The target is a putative methyltransferase from Clostridiaceae, possibly a single domain of it.

Target sequence: MDKITLLKMIYEKESAVNQVDDQNISLEDLISGDRKLRKLISDLQSEQLVQYTNSKITLTNMGKYLAKIL

Starting nanobody, numbered sequentially along the chain: QVQLQESGGGLVQAGGSLRLSCAASGGSLKDAIVAWFRQAPGKAREFAAGISPSGGDTDYEDSVKGRFTISRDNAKNTMYLQMNSLKPEDTAVYYCAAIYIYYGRSTGEYDLDIYWGKGTQVTVSS

Here is the predicted structure of the unmutated complex.
Amino acid sequence: MDKITLLKMIYEKESAVNQVDDQNISLEDLISGDRKLRKLISDLQSEQLVQYTNSKITLTNMGKYLAKIL
Amino acid sequence: QVQLQESGGGLVQAGGSLRLSCAASGGSLKDAIVAWFRQAPGKAREFAAGISPSGGDTDYEDSVKGRFTISRDNAKNTMYLQMNSLKPEDTAVYYCAAIYIYYGRSTGEYDLDIYWGKGTQVTVSS
């Protein structure tokens, strides 16, 4: 998995019509168990493509744009 | 390494037009996705318009569609935003961005480099 693939996955998760947090594994939980995934998120954050809002990872406006066009 | 400089901002009456320029130095825009973002006071920086490296694919935020036109002149290493029928709600600092995608041969993965300009103020009076 690379940075662009992860960005697109976050975009698809945010765009889901019937998202229910109780029934899905959170991205934050996946990060806690995966060092490579934590590094990818850190890199996306340093590039201002994602941000933490209330301890949840969300896309910035730049992140949404790039995920849509890539 | 790439440096972006916006110009063409200013004060204009509603219904007027401005043309913004974004000139690059220290590297070529030829292979970059180039975009304009804008930030109104107290708001987040928001996407306005984007153009592919080839110039064949453009995208616009809904509120500017039909009024703004993004273009690029790779020979001059410059991108433009033509803004027509300006409204007071278009008042913002406008930033250009250049996005480069490259393959990291040591990592076997794709990566991004993003360069931002310093911004140019656009003020639309009623």

All structures and binding outcomes here are computational predictions, and none has been measured.

What happens when the binder takes A to S at position 97 and L to K at position 112? Both lie in CDR3, where A97 grazes target M62 and L112 rests against target I4 and L49.

The mutant is computed to be unfavorable, so the starting design remains the parent sequence. No reliable pose emerges, but a charged lysine would plausibly be costly among nonpolar side chains. The serine may also contribute.

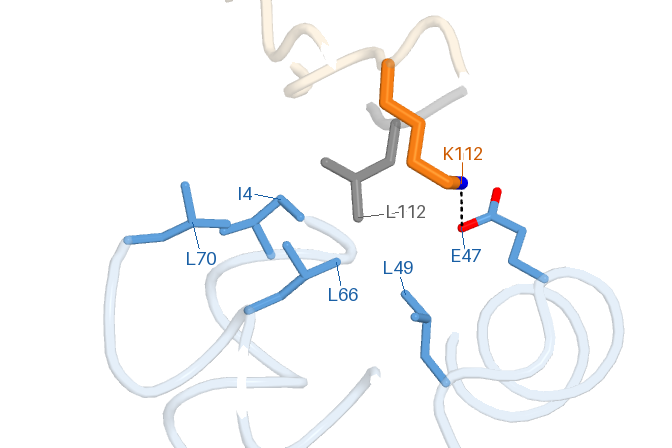
L to K at position 112, with the old side chain in gray, the new one in orange, and target I4, E47, L49, L66 and L70 in blue. Dashes in these pictures mark polar contacts in a single prediction; the discussion ignores those that don't recur across predictions.

How does V to L at position 34 fare? This CDR1 valine has no consistent contact with the target.

The mutant scores level with the parent sequence and is not kept. L34 just reaches target Y65, and binder I101 picks up target I4. A conservative swap so marginal to the interface probably has little to act on.

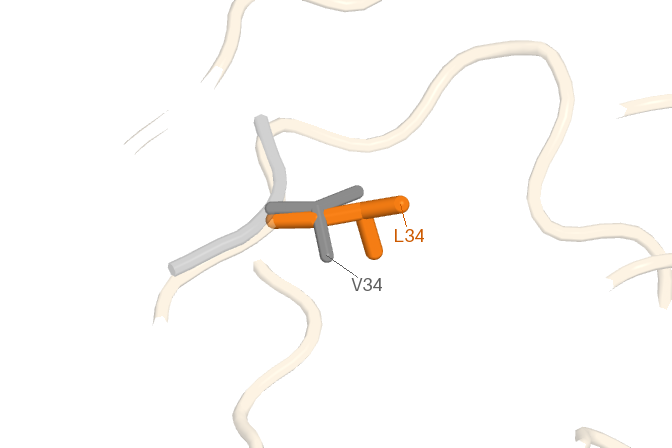
V to L at position 34, with no target residue near enough to draw.

What about I to V at position 51 with L to H at position 112? Binder I51, in CDR2, brushes target Y65, while L112 sits against target I4 and L49.

The predicted effect is negative, and the pair is dropped. The pose is too uncertain to read contacts from. Both mutants that put a polar residue at 112 fall below the parent sequence, which suggests a need for a hydrophobic side chain there, although neither changes that position alone.

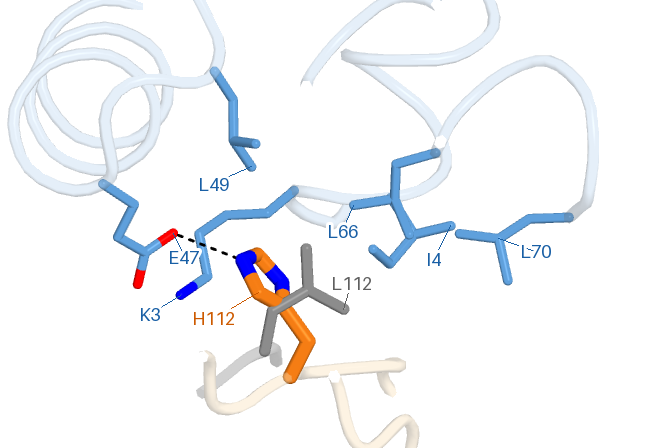
L to H at position 112, among target K3, I4, E47, L49, L66 and L70.

What comes of I to V at position 99 and Y to F at position 110? In CDR3, I99 lies against target M62 and L66, and Y110 skims target D2, K3 and I4.

The pair is predicted to be tolerated, with no gain, and the parent sequence stands. V99 keeps the same partners, while F110 meets target I4 and forms a backbone hydrogen bond with D2. Binder I33 and D59 gain packing with target Y65, but binder F37 loses it and I114 leaves target M62, so the shifts may cancel.

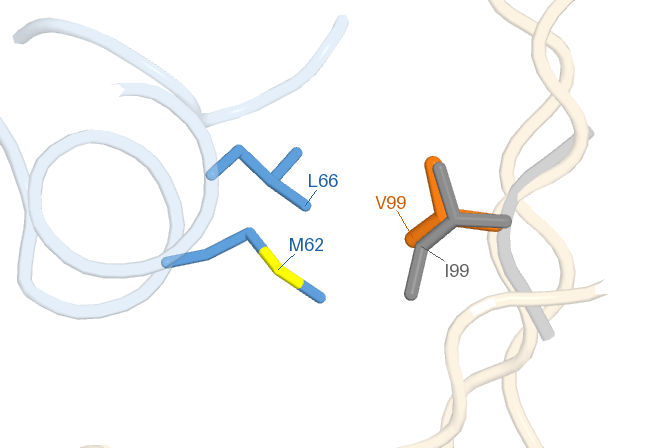
I to V at position 99, beside target M62 and L66.

How does the binder respond to I to T at position 33 and Y to W at position 110? I33, in CDR1, leans on target I69, and Y110 has only light contact with target D2, K3 and I4.

The computed effect is neutral, and neither mutation is adopted. T33 still reaches target I69, perhaps because threonine retains a branched shape and a methyl group. W110 packs against target I4 and makes a backbone hydrogen bond to D2, much as phenylalanine does.

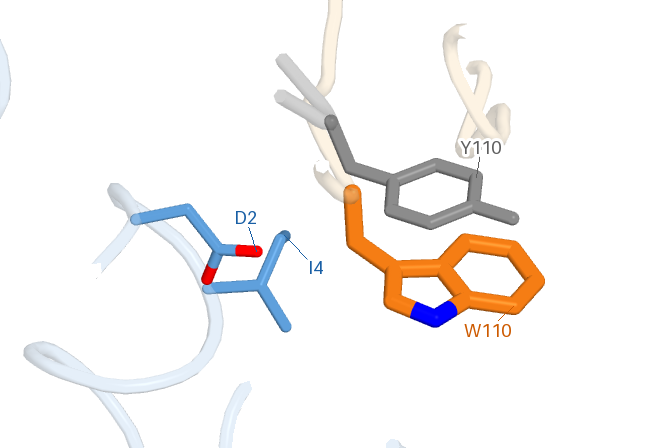
Y to W at position 110, beside target D2 and I4.

What follows from D to N at position 31 and T to I at position 58? Neither D31 in CDR1 nor T58 in CDR2 holds a stable contact with the target.

The mutant scores about the same as the parent sequence and is set aside. Its placement on the target is uncertain, so contacts cannot explain the result.

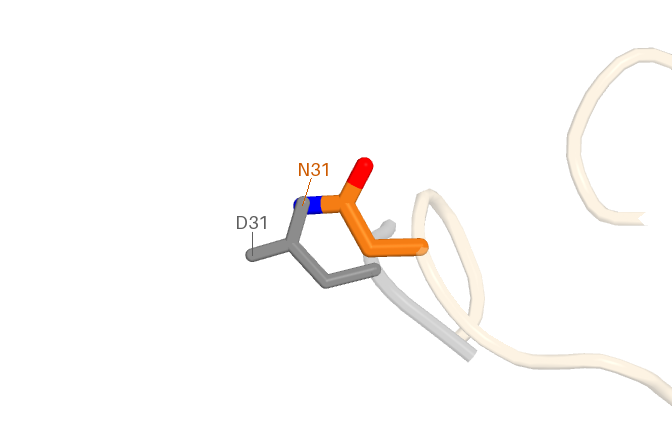
D to N at position 31, with no target residue within drawing range.

What does D to E at position 59 do? This CDR2 aspartate forms a salt bridge with target K68.

Predicted binding is essentially unchanged, so the aspartate stays. The longer E59 preserves the bridge and lies along target Y65 and K68. Other contacts are traded: for example, binder I51 gains a backbone hydrogen bond to target Y65, while binder R45 loses its own to target N61. The same charge with more reach seems to offer no net benefit.

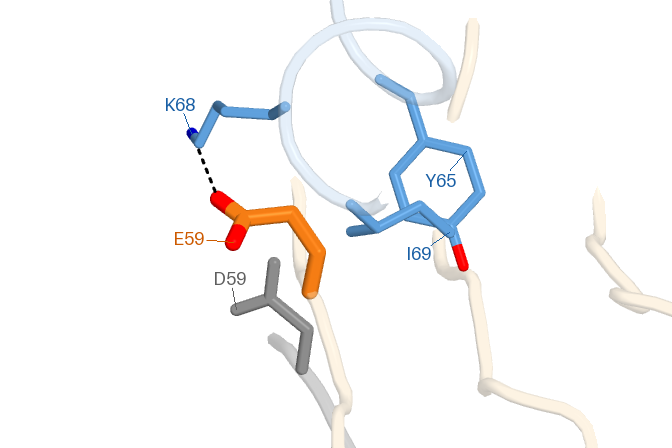
D to E at position 59, with target Y65, K68 and I69.

What is the effect of I to V at position 101? This CDR3 isoleucine rests on target L70.

The mutation is predicted to be advantageous, and the mutant becomes the parent sequence. V101 still contacts target L70, while binder I33 gains target Y65 and binder I114 loses target M62. Removing a carbon may let the loop settle more comfortably while staying hydrophobic, though the contacts give no clear explanation.

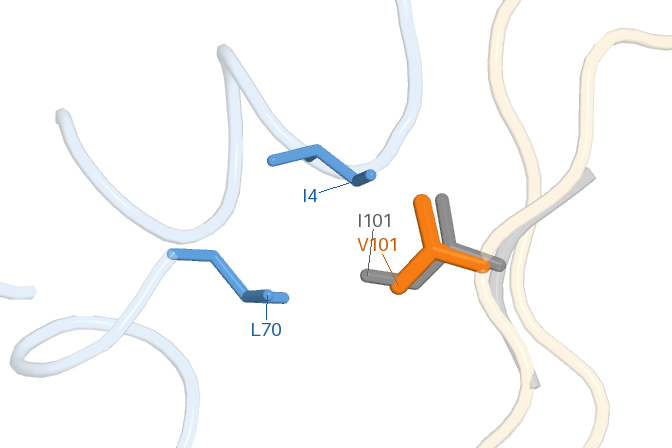
I to V at position 101, beside target I4 and L70.

How do D to Y at position 59 and I to M at position 114 fare together? In the new parent sequence, D59 only grazes target Y65 and I69, and I114, in CDR3, sits against target L49.

The pair is computed to be favorable, and both mutations are carried forward. Y59 packs against target N61 and Y65, whereas M114 only brushes target E47 and L49. Binder F47 gains target N61 and M62 as binder F37 and R45 let go of N61, and binder I33 moves from target Y65 to L66. The broad tyrosine ring could cover this surface better than aspartate, but its share cannot be separated from that of the methionine.

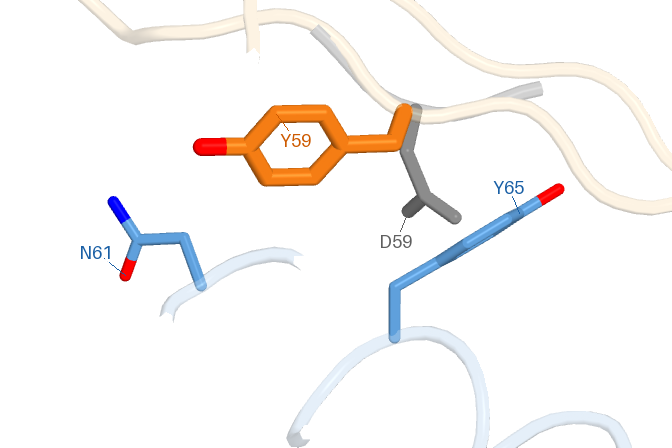
D to Y at position 59, with target N61 and Y65 and the old binder overlaid on the new pose.

What happens with I to E at position 99 and Y to S at position 110? I99 contacts target M62, and Y110 by now rests on target I4 and has a backbone hydrogen bond to D2.

This mutant scores below the parent sequence and is discarded. S110 retains those contacts and adds a hydrogen bond to target D2. E99 touches target L66 but brings its negative charge near target E47, and binder E109 loses its salt bridge with target K36. Repulsion and reduced hydrophobic surface may outweigh the added bonding.

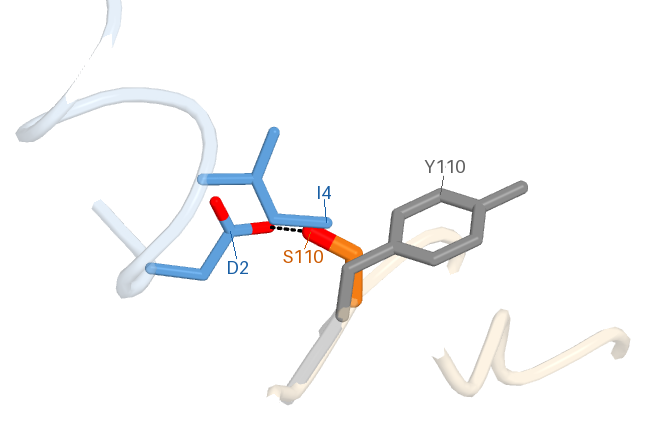
Y to S at position 110, beside target D2 and I4.

What about D to W at position 57 and T to F at position 58? In CDR2, D57 makes a backbone hydrogen bond with target Y65 and lies against I69, while T58 skims target Y65.

The pair is predicted to be severely damaging and is rejected. W57 and F58 keep the same contacts as the residues they replace, which leaves the large drop unexplained. Adjacent bulky rings might strain the loop, or the aspartate might help hold its shape.

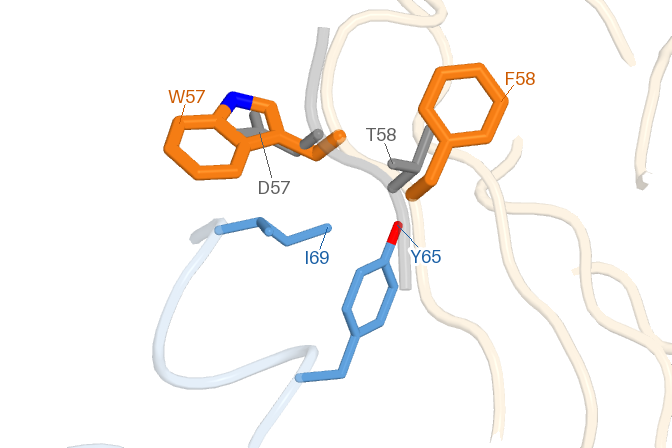
D to W at position 57 and T to F at position 58, with target Y65 and I69.

How does Y to R at both positions 59 and 110 turn out? Y59 lies against target N61 and Y65, and Y110 has its packing with target I4 and its backbone bond to D2.

The predicted effect is negative, so both tyrosines remain. R110 keeps the old contacts and adds a salt bridge to target D2 and a hydrogen bond to T5. R59, however, loses target N61 and sits near the like charge of K68, while binder D111 comes close to the acidic target E47. These repulsions may cost more than the exposed salt bridge returns.

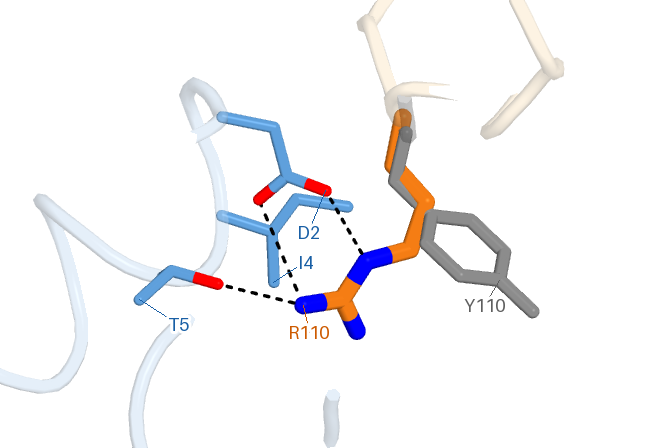
Y to R at position 110, with target D2, I4 and T5.

What does D to Y at position 111 bring? This CDR3 aspartate lies against target K3 and forms a salt bridge with it.

The mutation is computed to be unfavorable and is left behind. Y111 finds no lasting contact, and the bridge between binder E109 and target K36 disappears too. Because this is a lone mutation, it is good evidence that the acidic side chain helps anchor the loop in the model.

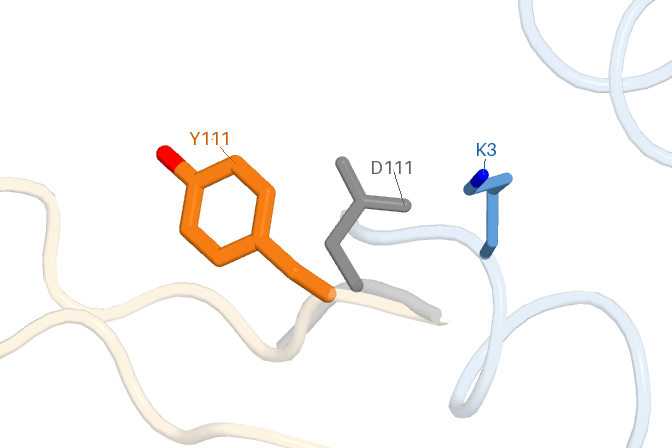
D to Y at position 111, beside target K3.

What results from I to V at position 99 with Y to W at position 110? I99 rests on target M62, while Y110 contacts target I4 and shares a backbone hydrogen bond with D2.

The mutant scores above the parent sequence and replaces it. V99 only lightly touches target M62 and L66, W110 preserves the tyrosine's contacts, and binder L112 gains a backbone hydrogen bond to target K3. CDR3 may now lie better along the start of the target chain. Each mutation appears earlier in a neutral pair, so the benefit may depend on their combination or on the mutations adopted since.

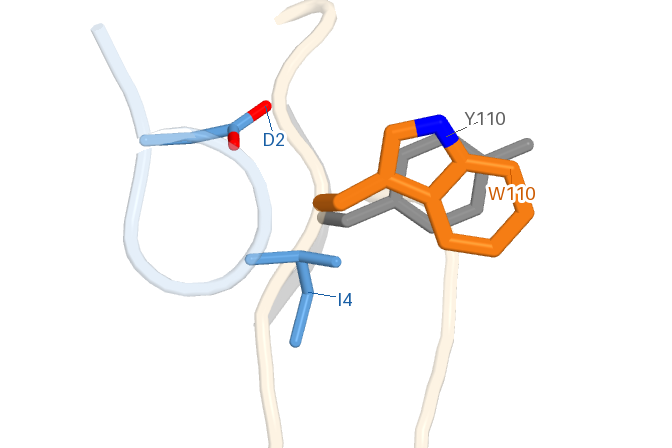
Y to W at position 110, with target D2 and I4.

How do L to I at position 29 and G to D at position 104 affect the design? L29 in CDR1 and G104 in CDR3 both lack a regular partner on the target.

The predicted effect is neutral, and the parent sequence is retained. Neither new residue engages the target, which probably explains why even an added charge matters little.

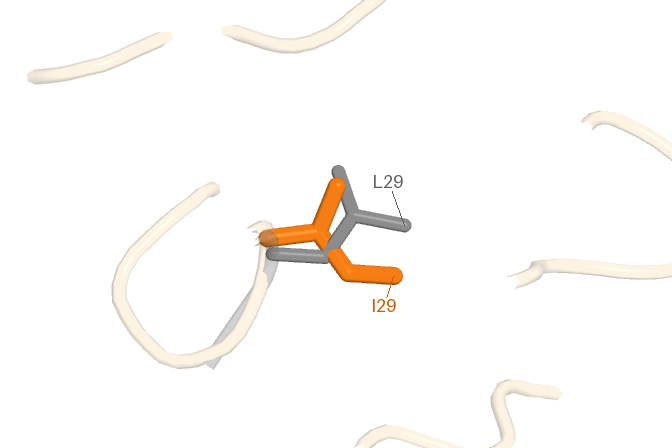
L to I at position 29, with no target residue close enough to show.

What if L to I at position 29 is paired with G to L at position 56? Like L29, G56 in CDR2 makes no persistent contact with the target.

The pair is predicted to be tolerated but brings no improvement, and it is not kept. Both residues stay out of the interface, so the added leucine presumably has no target surface to bury.

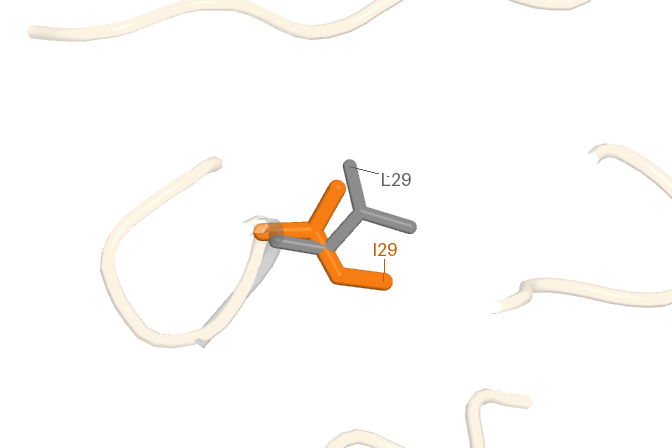
L to I at position 29, shown without target residues because none is near enough.

Which design comes out best overall? It carries D to Y at position 59, I to V at positions 99 and 101, Y to W at position 110 and I to M at position 114. It scores far above the starting design, and its interface is predicted with confidence.

Its sequence is: QVQLQESGGGLVQAGGSLRLSCAASGGSLKDAIVAWFRQAPGKAREFAAGISPSGGDTYYEDSVKGRFTISRDNAKNTMYLQMNSLKPEDTAVYYCAAVYVYYGRSTGEWDLDMYWGKGTQVTVSS

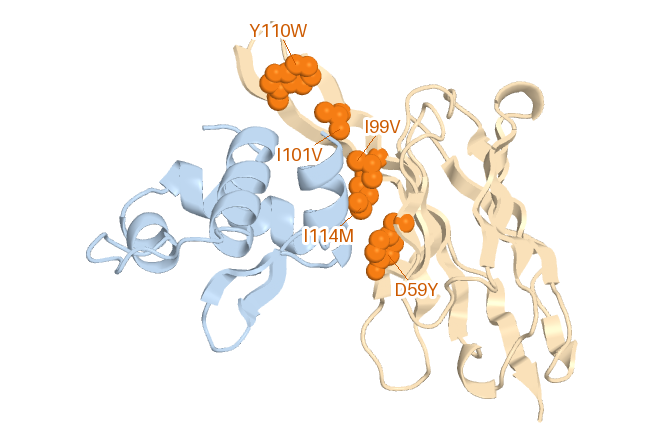
The whole final complex, with the target in pale blue, the binder in pale orange and the side chains that differ from the start as orange spheres.

What does this target want from a binder? The predictions favor hydrophobic and aromatic cover for the target helix bearing N61, M62, Y65, L66 and I69. Binder I33, A35, F37, F47 and Y59 supply it, with Y59 also hydrogen bonding to target N61, and binder S52 and D57 making backbone hydrogen bonds to target Y65.

In CDR3, they favor compact valines at 99 and 101, a tryptophan at 110 against target I4, and a leucine at 112 against target I4 and L49. Acidic side chains at 109 and 111 pair with target K36 and K3, while binder M114 and W116 rest on target E47 and Q48. Among the adopted mutations, only the valine at 101 shows its benefit in isolation.

The predictions argue against giving up the aspartate at 111 for tyrosine. With less certainty, since the mutations come in pairs, they also disfavor polar residues at 112, bulky rings at 57 and 58 together, and charges that face their own kind, as with glutamate at 99 near target E47 or arginine at 59 near target K68.